The starting design was a helical minibinder of 69 residues, modelled with its first and third helices lying against translation initiation factor IF-3 from Borrelia duttonii. All structures and binding effects described here were computed, and none was measured.

Target sequence: MINRNSGKDRDRSRSGDKELRINHRIKAREVRVIFNDGTQSVLPIEDAIKCARDVELDLVEISPNALPPVCKIIDYGKYKFHQEKRQKEQRKNQKIIKLKEVRMQPKIDTHDLDFKYKNILGFLKEGNKVKVTIRFRGRELAHTHLGYGILESILERVGDSNYVLESPAKMEGKTMFLIIAPKSRK

Starting binder sequence: GKEEEREQNIELIFILFEMSEIIDAAPPSEQEKLMKKLKAYLKKKYPLPRFQKLIDRFFKDLKKYLKSQ

Co-folded model of the target and the binder:
Amino acid sequence: MINRNSGKDRDRSRSGDKELRINHRIKAREVRVIFNDGTQSVLPIEDAIKCARDVELDLVEISPNALPPVCKIIDYGKYKFHQEKRQKEQRKNQKIIKLKEVRMQPKIDTHDLDFKYKNILGFLKEGNKVKVTIRFRGRELAHTHLGYGILESILERVGDSNYVLESPAKMEGKTMFLIIAPKSRK
Amino acid sequence: GKEEEREQNIELIFILFEMSEIIDAAPPSEQEKLMKKLKAYLKKKYPLPRFQKLIDRFFKDLKKYLKSQ
Repeated sequence: MINRNSGKDRDRSRSGDKELRINHRIKAREVRVIFNDGTQSVLPIEDAIKCARDVELDLVEISPNALPPVCKIIDYGKYKFHQEKRQKEQRKNQKIIKLKEVRMQPKIDTHDLDFKYKNILGFLKEGNKVKVTIRFRGRELAHTHLGYGILESILERVGDSNYVLESPAKMEGKTMFLIIAPKSRK
Repeated sequence: GKEEEREQNIELIFILFEMSEIIDAAPPSEQEKLMKKLKAYLKKKYPLPRFQKLIDRFFKDLKKYLKSQ
């Protein structure tokens, strides 16, 4: 019978997951096998692999640091598929909430401020957090504390009912910024 | 009211940054005189106490900046 490769050769383990050793990738001479009925046996590696093959599954090393290493007989392809699906769903849910940035110069007139304000409100209404950033250049850096007044004026115009202050205004390098989140309404 | 004061605040900050550019471009020997003149003008134009404090702080910081060059 032609040996089926039930283990995937593609190694895409990323966010904190390590690919488990399976079948002939297991380096121990003896392993403790946990069977589906809950019984355990310490077997030579060749015999353990045969047990998995007889039921068309994989011998998977779940505890490599045990003495002897602990293995289970499972469908590793199915296990990896479910792991990847779960990780993709977590990433999708995290991408629902984005951090948008609205940048401005400290020398901003009321007309330009109107456009910035409308953008901030729009992002908040979409359920996104907003980083409001003032960038200082050259001699403007001598007067960075004036940025707090600009940011305060913006927050007053946005209105307390539309935001929660998540990060208060602070300087970082040549920029002053704060972060606001949409306010949950009930 | 509150909306007019907010607009004056933004207007004043805009003017202060423009004046800093004008002062910095002036010859060093003229900068102190120009600062005093512009400060007096702005303090007359924006009489509210919060604006008086903002103007005083701005020119103090500008003087410090120009000395550090």

Along binder helix 1, R6 and N9 met target S153, while I10 and I13 covered a nonpolar patch formed by target L113, L146 and I150. Binder F17 lay among target P106, K107, E140, H143 and L146. Binder F14, E18 and E21 also reached target K107, and binder D24 paired with target R139. From helix 3, L54, R57, F58, L62 and Y65 lined the target's surface between R139 and L146. This was the first parent sequence, the best so far, on which substitutions were made.

The first design, D61I in helix 3, left computed binding about the same. The aspartate had only grazed target A142 and H143, and isoleucine settled against both. Contacts were gained and lost elsewhere, including the loss of binder L62 against target H143, so the changes may have cancelled out. The substitution was not kept.

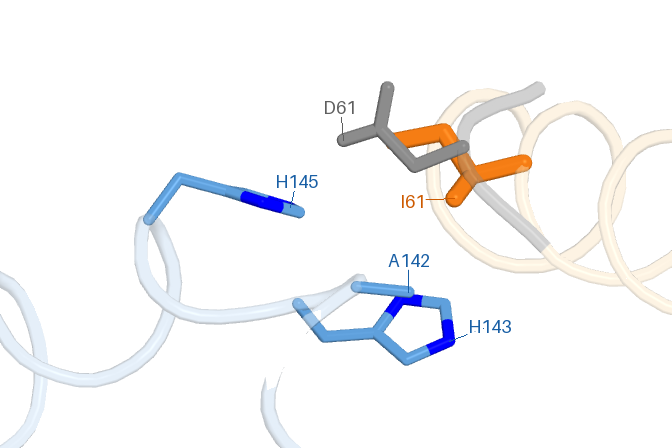
D61I beside target A142, H143 and H145, with the old side chain in gray, the new one in orange and target residues in blue. Dashes in these pictures mark polar contacts in a single prediction; the discussion ignores those that don't recur across predictions.

At the same position, D61S was predicted to be harmless but no improvement. Serine made only glancing contact with target A142, H143 and H145, suggesting that the aspartate's charge mattered little here. The parent sequence retained D61.

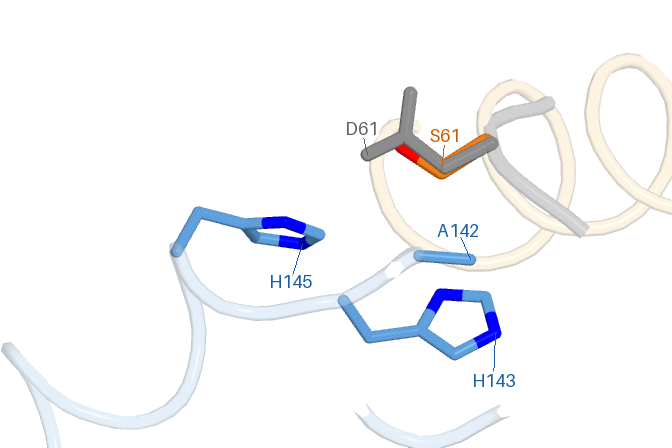
D61S with target A142, H143 and H145.

R6S/I13H/D61Y/L62N underperformed in silico. In the parent sequence, R6 had rested on target S153 and R157, I13 on target L146 and I150, and L62 on target H143. Replacing nonpolar contacts with polar side chains may have been costly, but the variant could not be placed reliably, and no single substitution could be blamed.

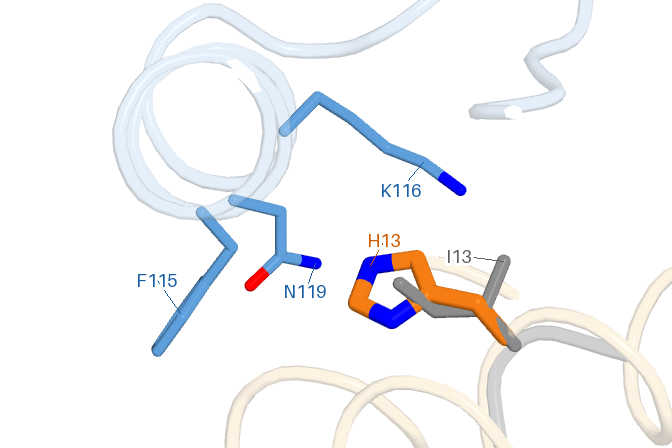
I13H with target F115, K116 and N119, the old binder overlaid on the new pose.

For N9Y/F14L/S20K/L34V, the predicted effect was negative. Binder N9 had hydrogen-bonded to target S153 and the G149 backbone, and binder F14 had leaned on target K107. Binder S20 had skimmed target R139 and H143, where a lysine might be crowded or repelled, while L34 had no lasting target contact. The new binding geometry was too uncertain to separate these effects.

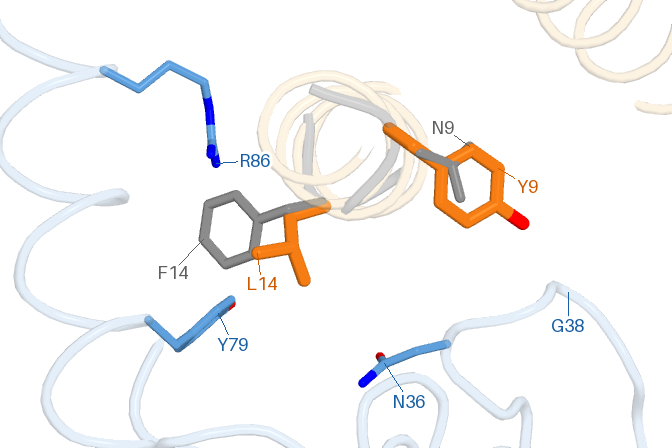
F14L and N9Y with target N36, G38, Y79 and R86, the old binder overlaid on the new pose.

I10L/E18D/K64E scored slightly above the parent sequence and replaced it. Leucine at position 10 kept target I150 and S153 but gave up T110 and L113. The shorter acid at position 18 turned a packing contact with target K107 into a salt bridge, and position 64 stayed off the interface. Elsewhere, binder S20 gained a hydrogen bond to target H143, and binder R50 a salt bridge to target E152. Together, these polar contacts may have outweighed the lost packing.

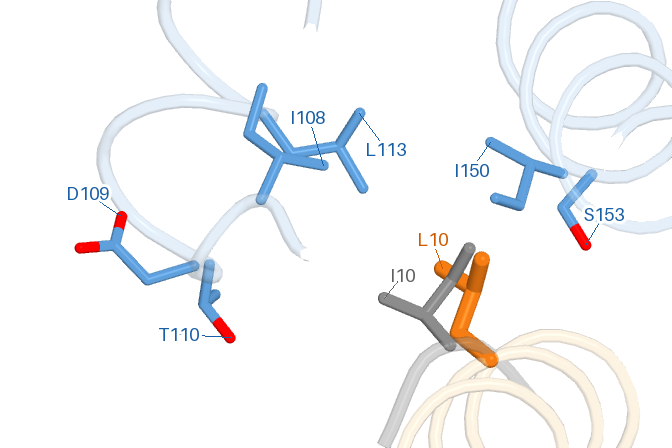
I10L among target I108, D109, T110, L113, I150 and S153.

With R6N/I13L/F14L, computed binding went down sharply. Binder R6 had lain against target S153 and R157, binder I13 against target L146, G149 and I150, and binder F14 against target K107 and I108. Even isoleucine to leucine moves a side chain's branch point and can spoil a close fit, but without a dependable model of the complex the cause remained open.

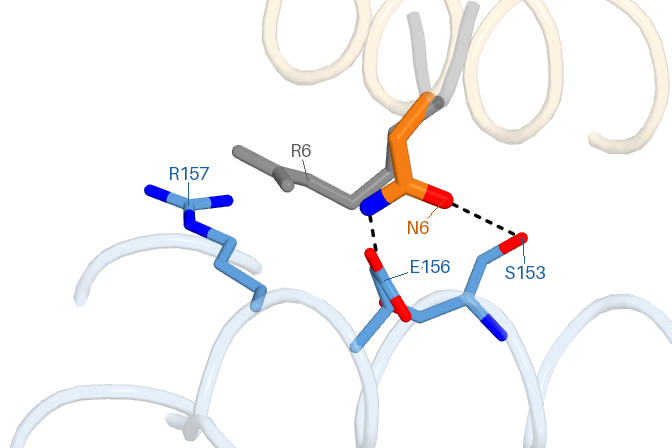
R6N beside target S153, E156 and R157.

F58L alone was predicted to be very harmful. The phenylalanine had held helix 3 against target H143 and L146, and no reliable arrangement emerged for the leucine variant. Since leucine is also hydrophobic, the ring's greater reach or flat face probably mattered here.

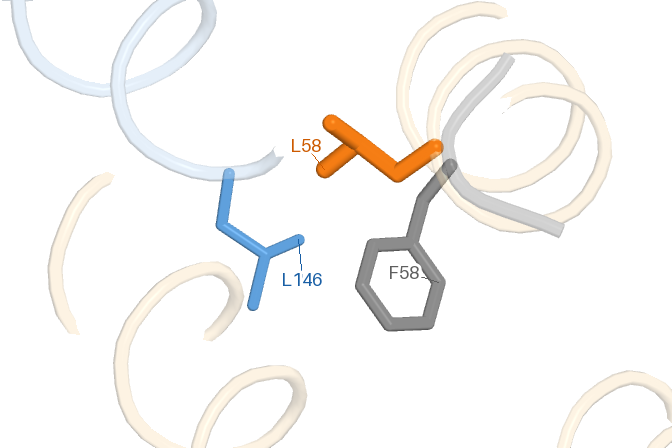
F58L with target L146, the old binder overlaid on the new pose.

The design carrying F17L/D18E/D24N/D61E scored below the parent sequence. It removed the ring seated among target P106, K107, E140 and L146 and neutralized the acid paired with target R139. It also lengthened the acids that had bonded to target K107 and H145. Losing the ring or the salt bridge was a plausible cause, although the variant's position on the target was unresolved.

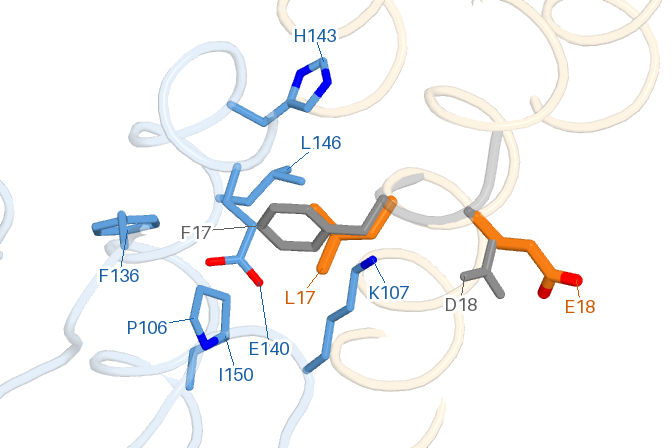
F17L and D18E with target P106, K107, F136, E140, H143, L146 and I150.

The predicted effect of R6Y was probably negative. Tyrosine kept the arginine's contacts with target S153 and R157, added hydrogen bonds to both and reached target E156. Farther along the helix, however, binder F17 lost its packing against target K107, as did binder D24 against target R139. A closer fit at one end may have loosened the other, and R6 stayed.

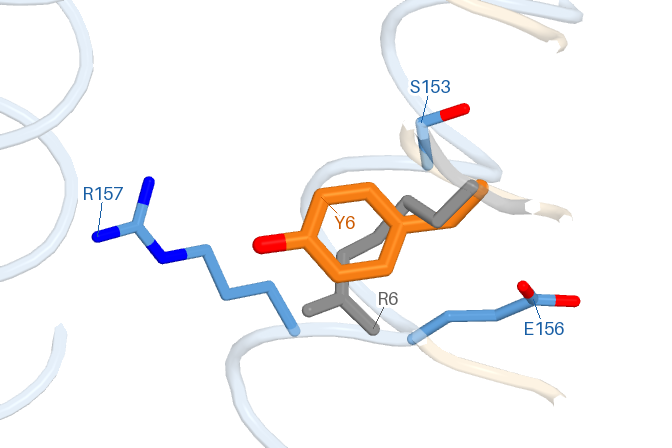
R6Y beside target S153, E156 and R157.

Computed binding went up with N9R, which entered the parent sequence. Asparagine had hydrogen-bonded to target S153 and the backbone of G149. Arginine kept the bond to S153, lay along G149 and E152, and formed salt bridges with target E152 and E156. Its length and positive charge appeared to suit these acids, which sit about a turn apart on the target helix.

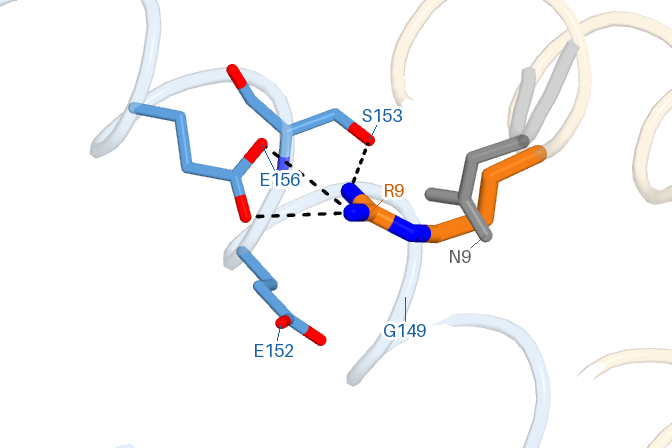
N9R with target G149, E152, S153 and E156.

E21W underperformed in silico and was dropped. Tryptophan rested on target R139, as glutamate had, but removed a negative charge from a basic neighborhood. Although some contacts appeared elsewhere, target H143 lost both its packing with binder F17 and its hydrogen bond with binder S20. The bulky ring may have disturbed that nearby fit.

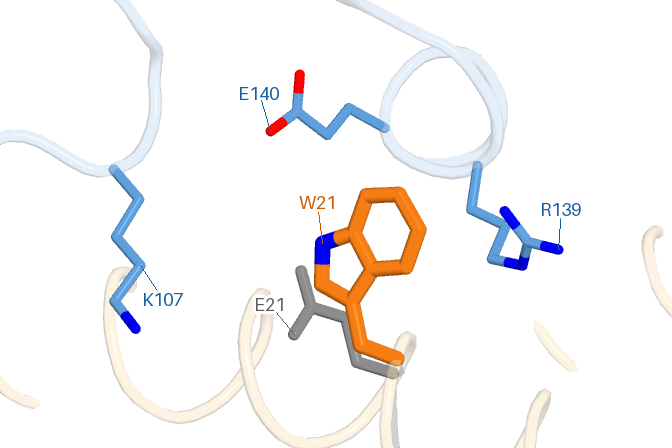
E21W beside target K107, R139 and E140.

L16A was predicted to be helpful and was carried forward. Leucine had pressed against target L146, whereas alanine hardly reached it, so the contacts did not explain the gain. Alanine's strong preference for helices, or relief of crowding, may have contributed.

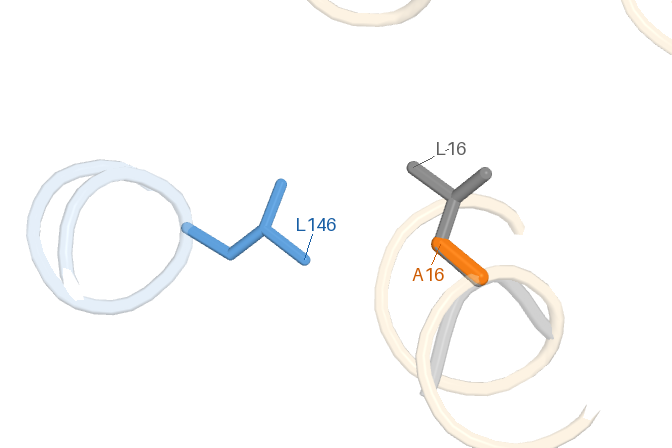
L16A beside target L146.

On its own, D61Y scored far below the parent sequence. Aspartate had only brushed target A142, H143 and H145, and the tyrosine variant had no trustworthy placement. Because isoleucine and serine had been tolerated in the starting design, a large aromatic side chain seemed a likelier problem than the loss of charge.

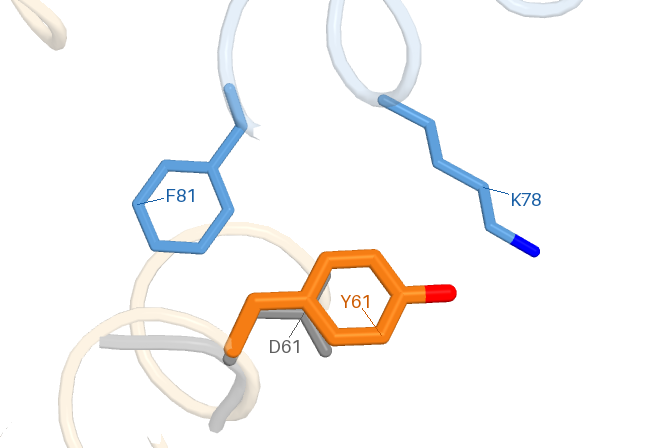
D61Y with target K78 and F81, the old binder overlaid on the new pose.

S20E had a strongly negative predicted effect. Serine had sat against target H143 and hydrogen-bonded to it. The glutamate variant could not be positioned with confidence, but a longer, charged side chain probably did not fit this close approach, even with the basic target R139 nearby.

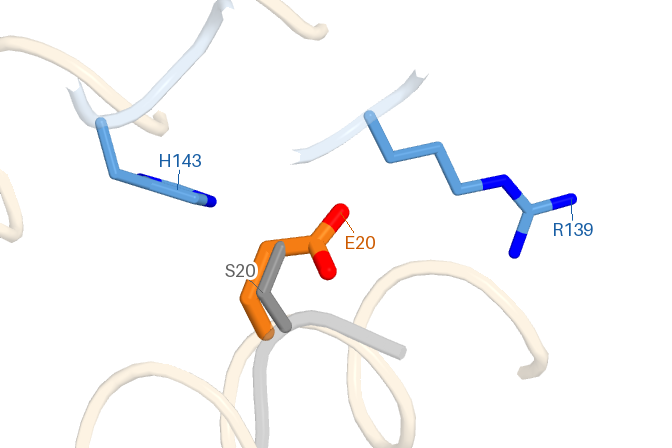
S20E beside target R139 and H143.

R6N/R9V/Y65W sent computed binding steeply down. Valine could not supply the salt bridges from binder R9 to target E152 and E156, a likely cost given the earlier N9R result. The design also altered binder R6, against target S153 and R157, and enlarged binder Y65, against target R139 and A142. Their shares were unknown, and the new contacts could not be established.

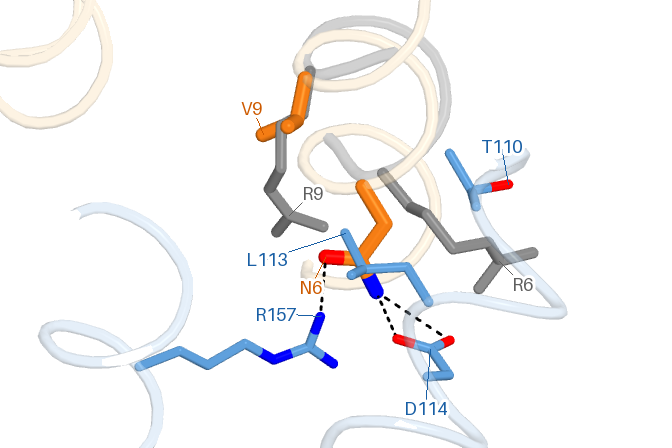
R6N and R9V with target T110, L113, D114 and R157, the old binder overlaid on the new pose.

F14K/P47K/L54M/R57Q outperformed the parent sequence in silico, and all four substitutions were kept. Lysine at position 14 gave up the ring's contacts with target K107 and I108 and just reached target D109. Binder M54 touched target L146 more lightly than leucine had, Q57 stayed against target H145 without the arginine's hydrogen bond, and loop position 47 remained off the interface. Meanwhile, binder R6 gained a salt bridge to target E156, and binder F17 gained packing against target K107. Better overall seating was one possible explanation, but no substitution could be credited alone.

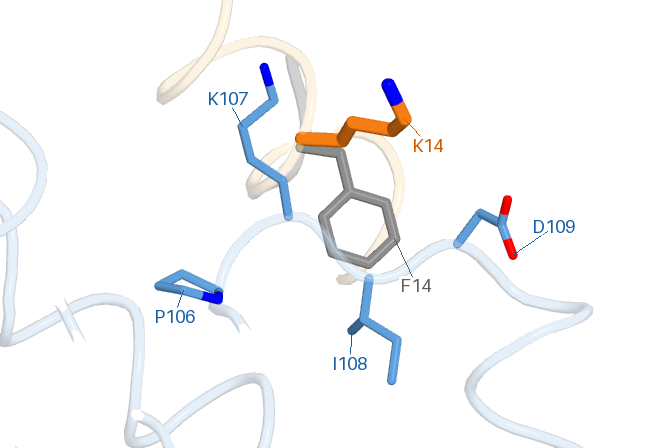
F14K with target P106, K107, I108 and D109.

E30R, in helix 2, left computed binding essentially unchanged and was not adopted. Neither side chain made a persistent contact with the target, which probably explained why the charge reversal was tolerated. Some contacts lapsed elsewhere, including the salt bridge from binder D18 to target K107, with no clear cost.

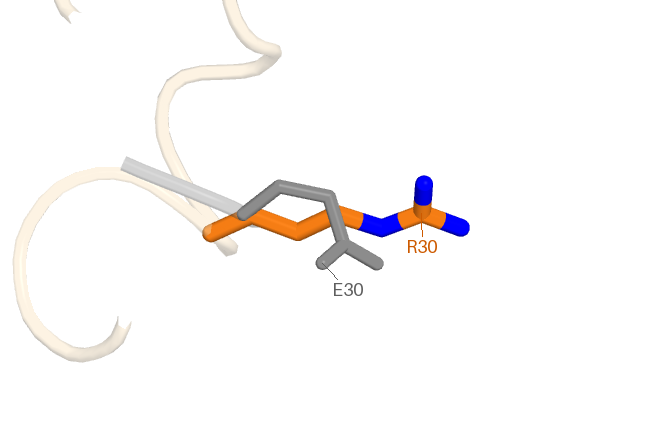
E30R, with no target residue close enough to be drawn.

The best design overall carried N9R/I10L/F14K/L16A/E18D/P47K/L54M/R57Q/K64E. It scored far above the starting design, and its interface was predicted with moderate confidence.

Final binder sequence: GKEEEREQRLELIKIAFDMSEIIDAAPPSEQEKLMKKLKAYLKKKYKLPRFQKMIDQFFKDLKEYLKSQ

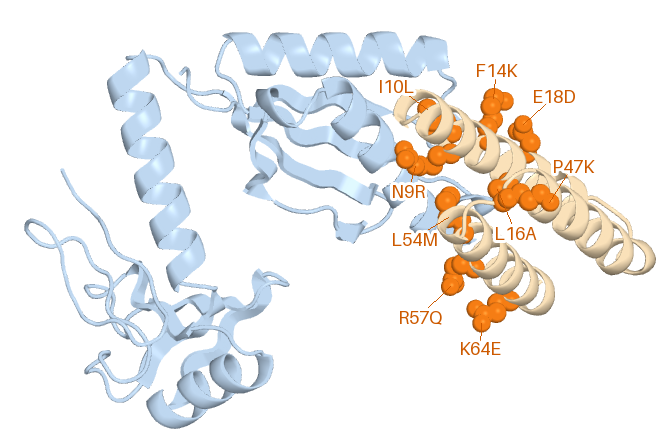
The whole final complex, with the target in pale blue, the binder in pale orange and side chains that differ from the start as orange spheres.

For this target, the predictions favored a nonpolar center flanked by complementary charges. In the center, aliphatic side chains at binder positions 10 and 13 covered target L113, L146 and I150, while binder F17 and F58 met target H143 alongside the small, hydrogen-bonding S20. Single substitutions supported keeping F58 and S20, whereas the case for I13 and F17 rested on contacts and combined changes. On one flank, the models favored arginine at binder position 9 facing target E152 and E156, and probably arginine at position 6. On the other, binder acids at 18, 21 and 24 paired with target K107 and R139, with binder L62 and Y65 completing the nearby packing.

The predictions argued against shrinking F58 to leucine, placing glutamate at 20, or introducing large aromatic rings at 21 or 61. They preferred alanine to leucine at 16 and did not require a ring at 14. Extra contacts at a substituted residue were an unreliable guide to computed binding unless the rest of the interface stayed seated.